# Minibinder variants against a Mucorales ribosomal protein/NADH dehydrogenase domain-containing protein

The starting design was a 75-residue minibinder that laid its second and fourth helices against a ribosomal protein/NADH dehydrogenase domain-containing protein from Mucorales. All structures, gains, losses and neutral effects described here were computed, not measured.

Target sequence: MSLRTLKSTKEILQQLKSGSGAAQLPSNISKIALTFALKGKNESASARHFLNENLPRIQYNNPQVEYEVNKVADANIKPTVTLHFRNGASKTLDIARVKSSTICDQIFAN

Starting binder: DKEIDEAFARLEKDPEMGRLGMEFIKEVMEHEGVPVSPSVTSLDELKREVEKMSKKKRGILMYSLKFDLANNAHQ

Co-folded model of the target and the binder:
Amino acid sequence: MSLRTLKSTKEILQQLKSGSGAAQLPSNISKIALTFALKGKNESASARHFLNENLPRIQYNNPQVEYEVNKVADANIKPTVTLHFRNGASKTLDIARVKSSTICDQIFAN
Amino acid sequence: DKEIDEAFARLEKDPEMGRLGMEFIKEVMEHEGVPVSPSVTSLDELKREVEKMSKKKRGILMYSLKFDLANNAHQ
């Protein structure tokens, strides 16, 4: 018997086009920067989930926005999302123990 | 960076995953505004094109690729 059935590129791209994060960001956002610990405590667990599930969808549907992912070795750092706006302002969200869906909602509410 | 090397090494081990992974990477790159020449037909050539991308775009490409690989690994 052959290898396990692999999902086609079209199927994977369709998954990126739907779900939480698969929407147009507010037009005033120019950059999203995510900072979290590489490994460790539950305080960054939602940031890792957001990175794995939501950010790929956001990025795919908003390629005009710049993305920065800062993984740090210090397991005790506070995870954050920083939104940079086209007028030069920025806003930093504390995302420790915040559900990834709530992180998404906060980003899209601007 | 090491994650990109590991991902390409993983794609090189399995010809079917390599073919689909190349197709996926090219689609994501073009979607991000980094067109890939049709003459790029090998993983080595594609990896060199990925290495030319800005650090930020390479990072986001890596997380898109991890999404692709994770969805194929749950089988």

On binder helix 2, E16, M17 and L20 gathered around target L6, F24 lay against target T9, I12, L13 and L16, and H31 met target Y60. On helix 4, F67 spanned target I12, Q15, L16, P56 and R57, while Y63 reached target L51 and V69. Each mutant was built on, and compared with, the best design so far. All mutations were in the binder.

1. In the presence of E23H + N71H, predicted binding was greatly diminished. E23 had hydrogen-bonded to target T9, and N71 had rested on target I12. The mutant could not be placed reliably on the target, so neither histidine could be singled out, and the starting design was kept.

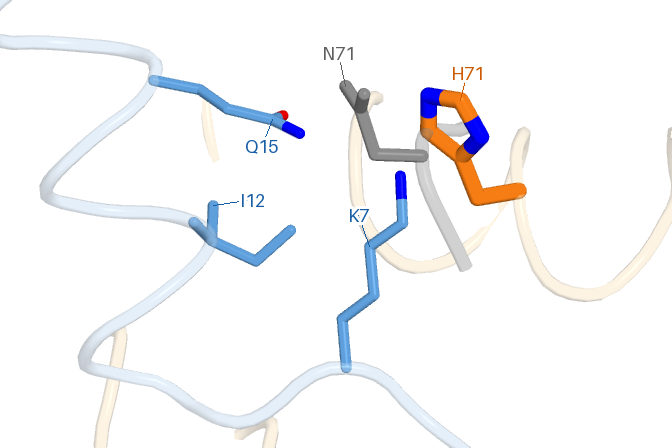
N71H overlaid on the earlier pose, with the old side chain gray, the new one orange and target K7, I12 and Q15 blue. These views use one predicted model apiece and draw its polar contacts as dashes; a bond that most other predictions lack is treated as absent in the text.

2. The computed consequence of K56Y + F67E was severely weakened binding. K56 had lacked a steady partner, whereas F67 had bridged two target helices. No dependable pose emerged, but a carboxylate would plausibly be a poor substitute for an aromatic ring beside target I12, L16 and P56. Both mutations were dropped.

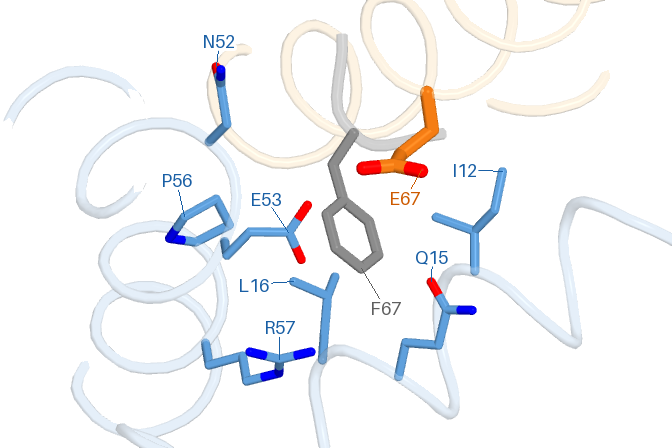
F67E among target I12, Q15, L16, P56 and R57.

3. With E32K + N72F on the binder, predicted affinity decreased, and the pair was set aside. E32 had made no consistent contact, while N72 had touched target L6 and K7 and hydrogen-bonded to the K7 backbone. Phenylalanine's side chain cannot make such a bond, though the pose was uncertain and the charge reversal may also have mattered.

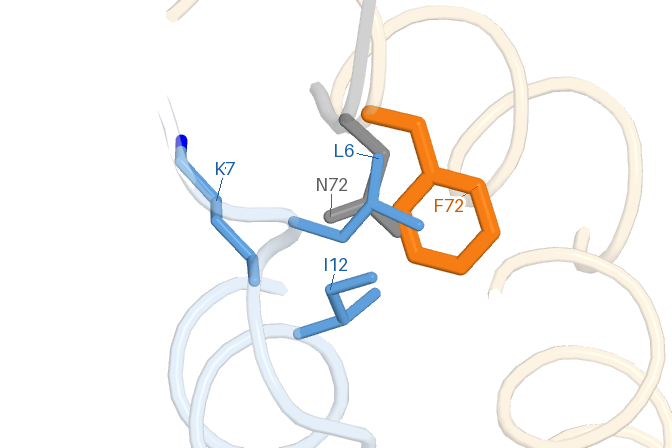
N72F beside target L6, K7 and I12.

4. In this binder, F24T + Q75Y sharply reduced modelled binding and was not kept. F24 had covered target T9, I12, L13 and L16, and Q75 had leaned on target L6. The new contacts were unresolved, but threonine is small and polar and probably could not cover that largely nonpolar patch.

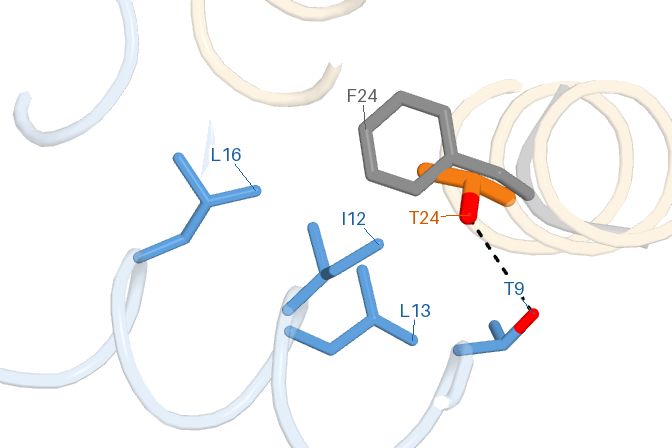
F24T facing target T9, I12, L13 and L16.

5. Checked in silico, F24M + N71H looked like a major downgrade and was discarded. Both original residues had touched target I12, and the mutant found no convincing placement. Flexible methionine may lack the broad face of phenylalanine that this patch seemed to suit, but N71H had also been in mutant 1 and could have contributed both times.

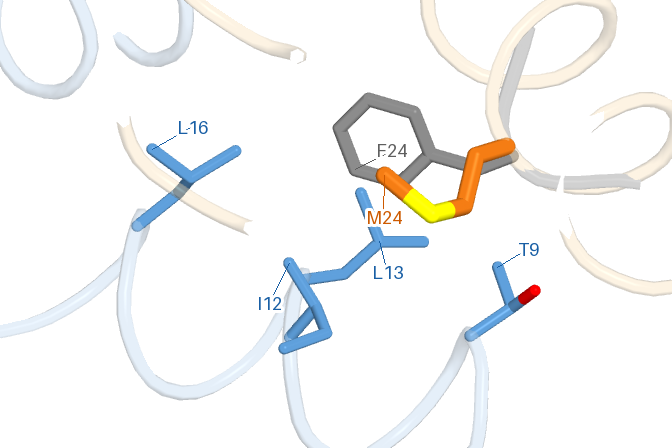
F24M superimposed on the earlier pose, with target T9, I12, L13 and L16.

6. With S64N + Q75L present, binding appeared much diminished in the prediction. S64 had only grazed target Q59, and Q75, at the binder's tip, had contacted target L6. These modest contacts did not explain so large a loss, and the mutant's position was unclear. Neither mutation was retained.

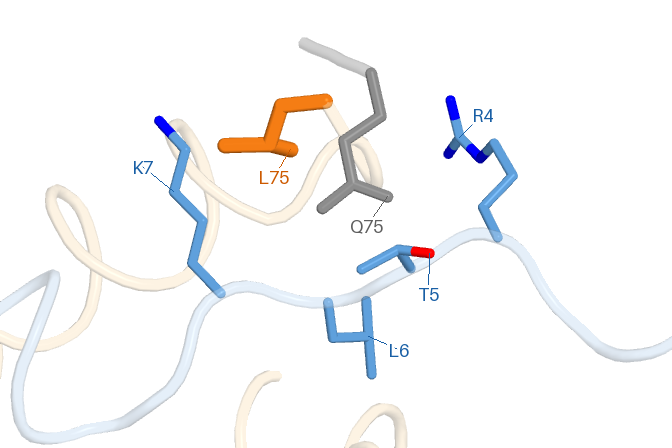
Q75L laid onto the earlier pose near target R4, T5, L6 and K7.

7. The predicted consequence of H31N + K66I was roughly preserved binding. H31 had packed against target Y60 and bonded to its backbone, whereas N31 merely brushed target L13. I66 met target L51 and removed a positive charge near target K71. Elsewhere, binder Y63 gained contacts with target L55, P56 and Y67, but the hydrogen bonds to target T9 and binder F24's contact with target L16 disappeared. Gains and losses may have cancelled, and the starting design stayed.

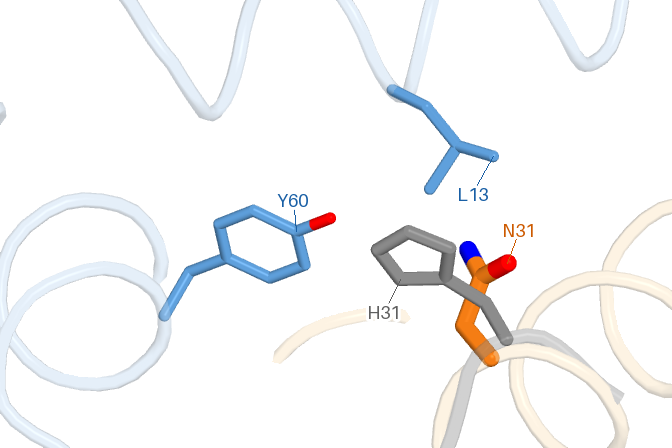
H31N with target L13 and Y60, the old binder overlaid on the new pose.

8. With D68I on the binder, computed affinity fell steeply. D68 had sat against target I12, so a nonpolar replacement might have seemed suitable, yet no trustworthy pose resulted. Isoleucine branches close to the backbone, a shape that may have fitted this helical position poorly. It was not carried forward.

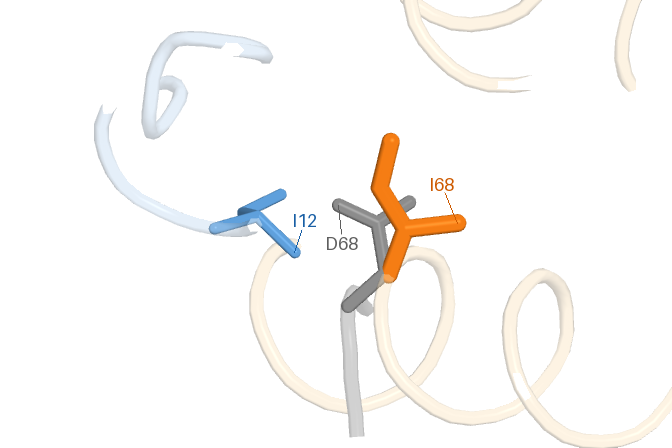
D68I next to target I12.

9. L20F + F67I greatly reduced predicted binding and was rejected. L20 had contacted target L6 and made a backbone hydrogen bond to target T9, and F67 had lain between the helices bearing target I12 and P56. The new arrangement was uncertain. Together with mutant 2, this suggested a need for the ring at 67, although neither mutant isolated it.

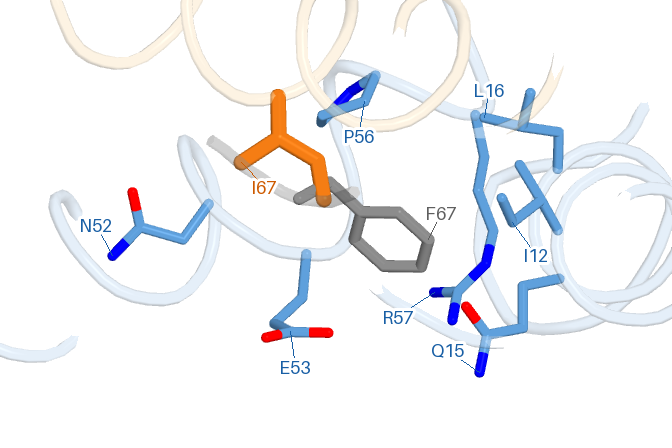
F67I with target I12, Q15, L16, P56 and R57.

10. In silico, I60F + S64I looked like a severe downgrade. I60 had rested on target Q59, which S64 had lightly touched. Enlarging two residues a helical turn apart may have crowded this face, but there was no reliable pose to confirm it. The pair was dropped.

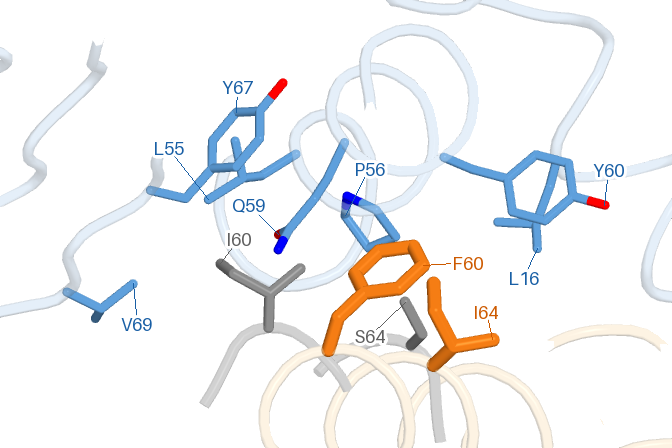
I60F + S64I near target L16, L55, P56, Q59, Y60 and Y67.

11. In the presence of E23T + Y63I, modelled binding was far weaker. E23 had hydrogen-bonded to target T9, and Y63 had lain against target L51 and V69. Both replacements branch near the backbone and might have sat poorly in their helices, though their contacts could not be established. The starting design remained.

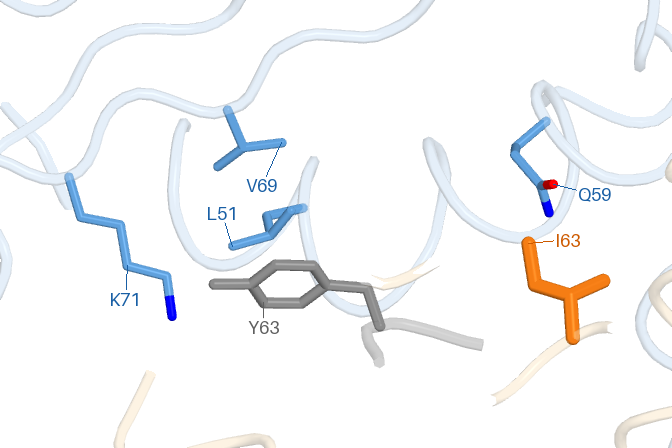
Y63I overlaid on the earlier pose, with target L51, Q59, V69 and K71.

12. The consequence of A73Y + H74Q was essentially unchanged predicted binding. Y73 packed against target R4, which alanine had scarcely reached, while Q74 gave up histidine's faint contact with target K7. This exchange in the binder's tail seemed to count for little and was not adopted.

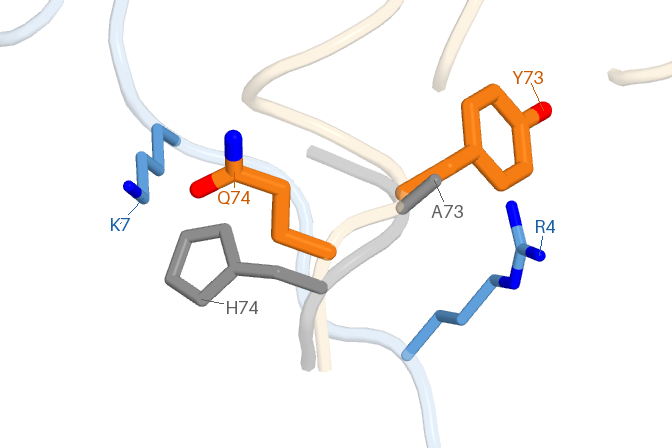
A73Y + H74Q beside target R4 and K7.

13. With H31L + A73D, expected affinity dropped far below that of the best design so far, and no clear pose was found. Leucine could not reproduce H31's hydrogen bond to target Y60, but mutant 7 had lost that bond without a net penalty. Leucine's shape or the new charge at 73, formerly just touching target R4, may have mattered. Neither was kept.

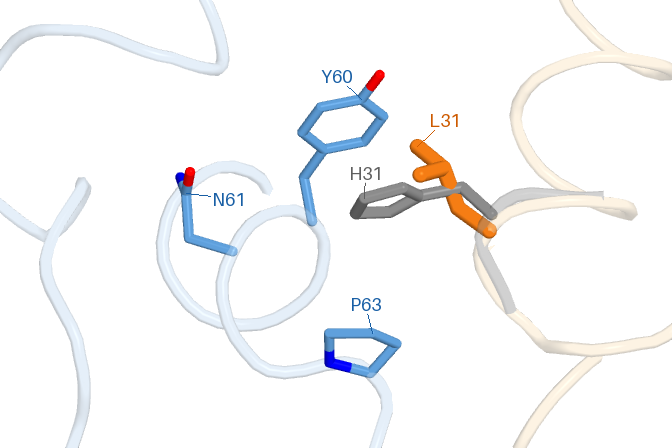
H31L superimposed on the earlier pose near target Y60, N61 and P63.

14. In this binder, Y63S + D68F greatly boosted predicted binding. S63 traded tyrosine's packing against target L51 and V69 for a hydrogen bond to target Q59. F68 contacted target I12 as aspartate had, presumably offering nonpolar surface without the cost of burying a charge. Given the result for D68I, hydrophobicity alone seemed insufficient: the ring's shape, the serine or both could have been responsible. This mutant became the best design so far.

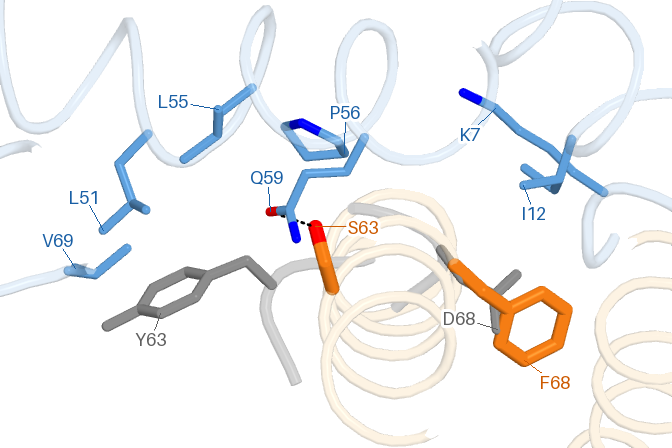
Y63S + D68F with target K7, I12, L51, Q59 and V69.

15. Checked in silico, A70R looked like an upgrade. Alanine had made no steady contact, whereas arginine lay along target N52 and hydrogen-bonded to both its side chain and its backbone. Arginine's reach and multiple donors probably explained the gain, despite the loss of a bond that binder N71 had by then formed with target K7. A70R was carried forward with Y63S + D68F.

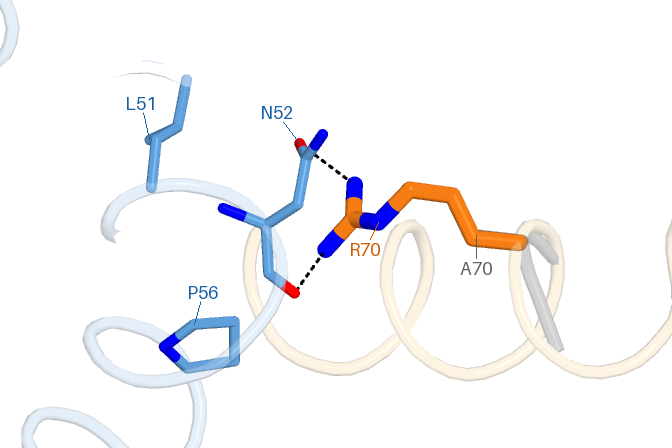
A70R beside target L51, N52 and P56.

16. In the presence of D14M + H31V, computed binding was diminished. In the best design so far, D14 formed a salt bridge with target R4 and H31 rested on target Y60. M14 had no steady partner, V31 hardly reached Y60, and binder I60 lost contact with target Q59. Losing either the charge pair or the packing could have been costly, and the mutations were dropped.

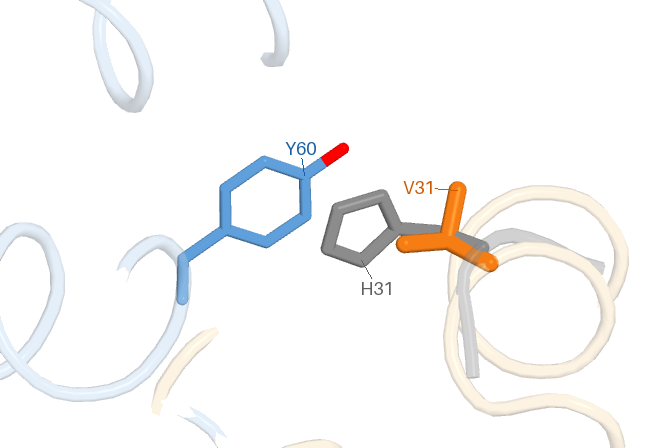
H31V next to target Y60.

17. The predicted consequence of M17L + E32L was strengthened binding. L17 kept methionine's contact with target L6, and L32 grazed target P63 where glutamate had lacked a partner. Binder E16 gained a salt bridge with target R4, and binder N71 regained its bond to target K7. The binder may have settled better against the target's N-terminal loop, though neither leucine could be credited alone. Both joined the best design so far.

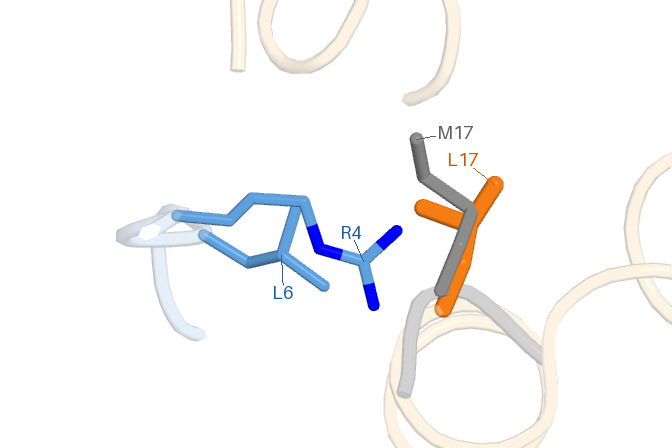
M17L near target R4 and L6.

18. With S64V on the binder, modelled affinity about matched that of the best design so far. Serine had skimmed target L16 and Y60, while valine packed against both and against P56. Binder F24 and E27 gained interactions with target T9, but binder V28 lost its contact with target Y60. The added packing brought no evident benefit, and S64 stayed.

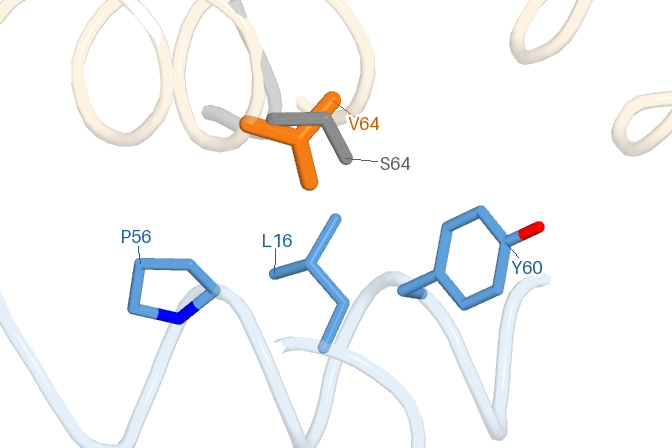
S64V among target L16, P56 and Y60.

19. N71I did not appreciably alter predicted binding. Asparagine had hydrogen-bonded to target K7 and touched target I12, while isoleucine packed against both. Nonpolar contact may have compensated for the missing bond. N71 was retained.

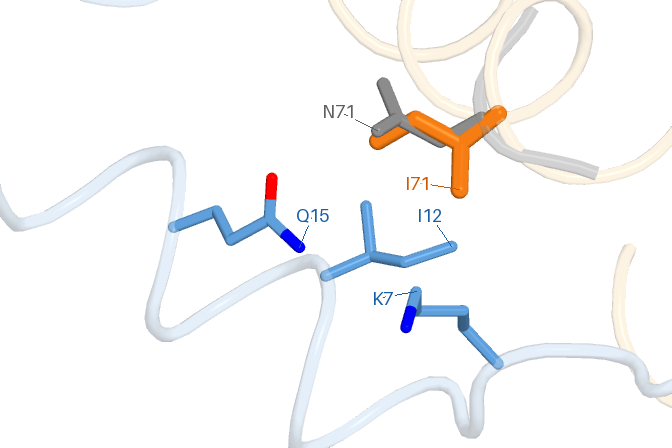
N71I with target K7, I12 and Q15.

The best design overall was mutant 17, which carried M17L + E32L + Y63S + D68F + A70R. It was predicted to bind far better than the start, with a confidently modelled interface.

Final binder: DKEIDEAFARLEKDPELGRLGMEFIKEVMEHLGVPVSPSVTSLDELKREVEKMSKKKRGILMSSLKFFLRNNAHQ

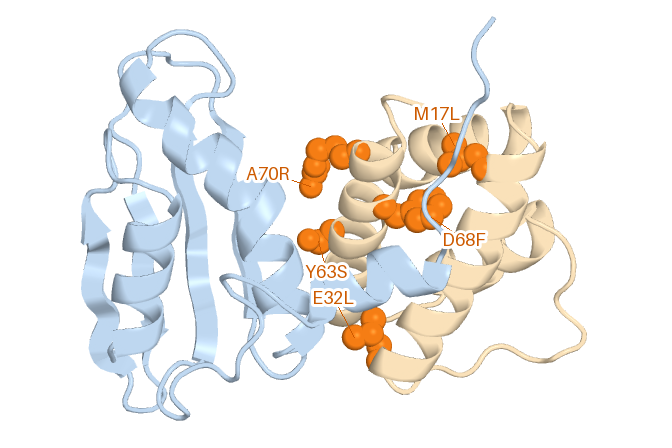
The whole final complex, with the target pale blue, the binder pale orange and side chains that differ from the start as orange spheres.

The predictions favored a nonpolar core on the target helix running from T9 to L16, with binder F24, F67 and F68 all meeting target I12 and F67 extending to target P56 and R57. Beside it, binder L17 and L20 covered target L6, binder V28 and H31 met target Y60, and binder I60 lay against target Q59, P63 and Y67.

Around that core, they favored polar side chains matched to specific partners. The clearest case, supported by a single mutation, was a long hydrogen-bond donor at binder 70 reaching target N52. The best design also had a small hydroxyl side chain at 63 for target Q59, acids at 14 and 16 for target R4, lysine at 56 for the target Q64 backbone, and asparagine at 72 for the target K7 backbone. Binder position 64 accepted serine or valine, and 71 accepted asparagine or isoleucine.

The predictions argued against isoleucine at binder 68. On the weaker evidence of paired mutations, they also disfavored replacing the rings of F24 or F67, putting histidine at 71, enlarging 60 and 64 together, and swapping H31 for leucine or valine.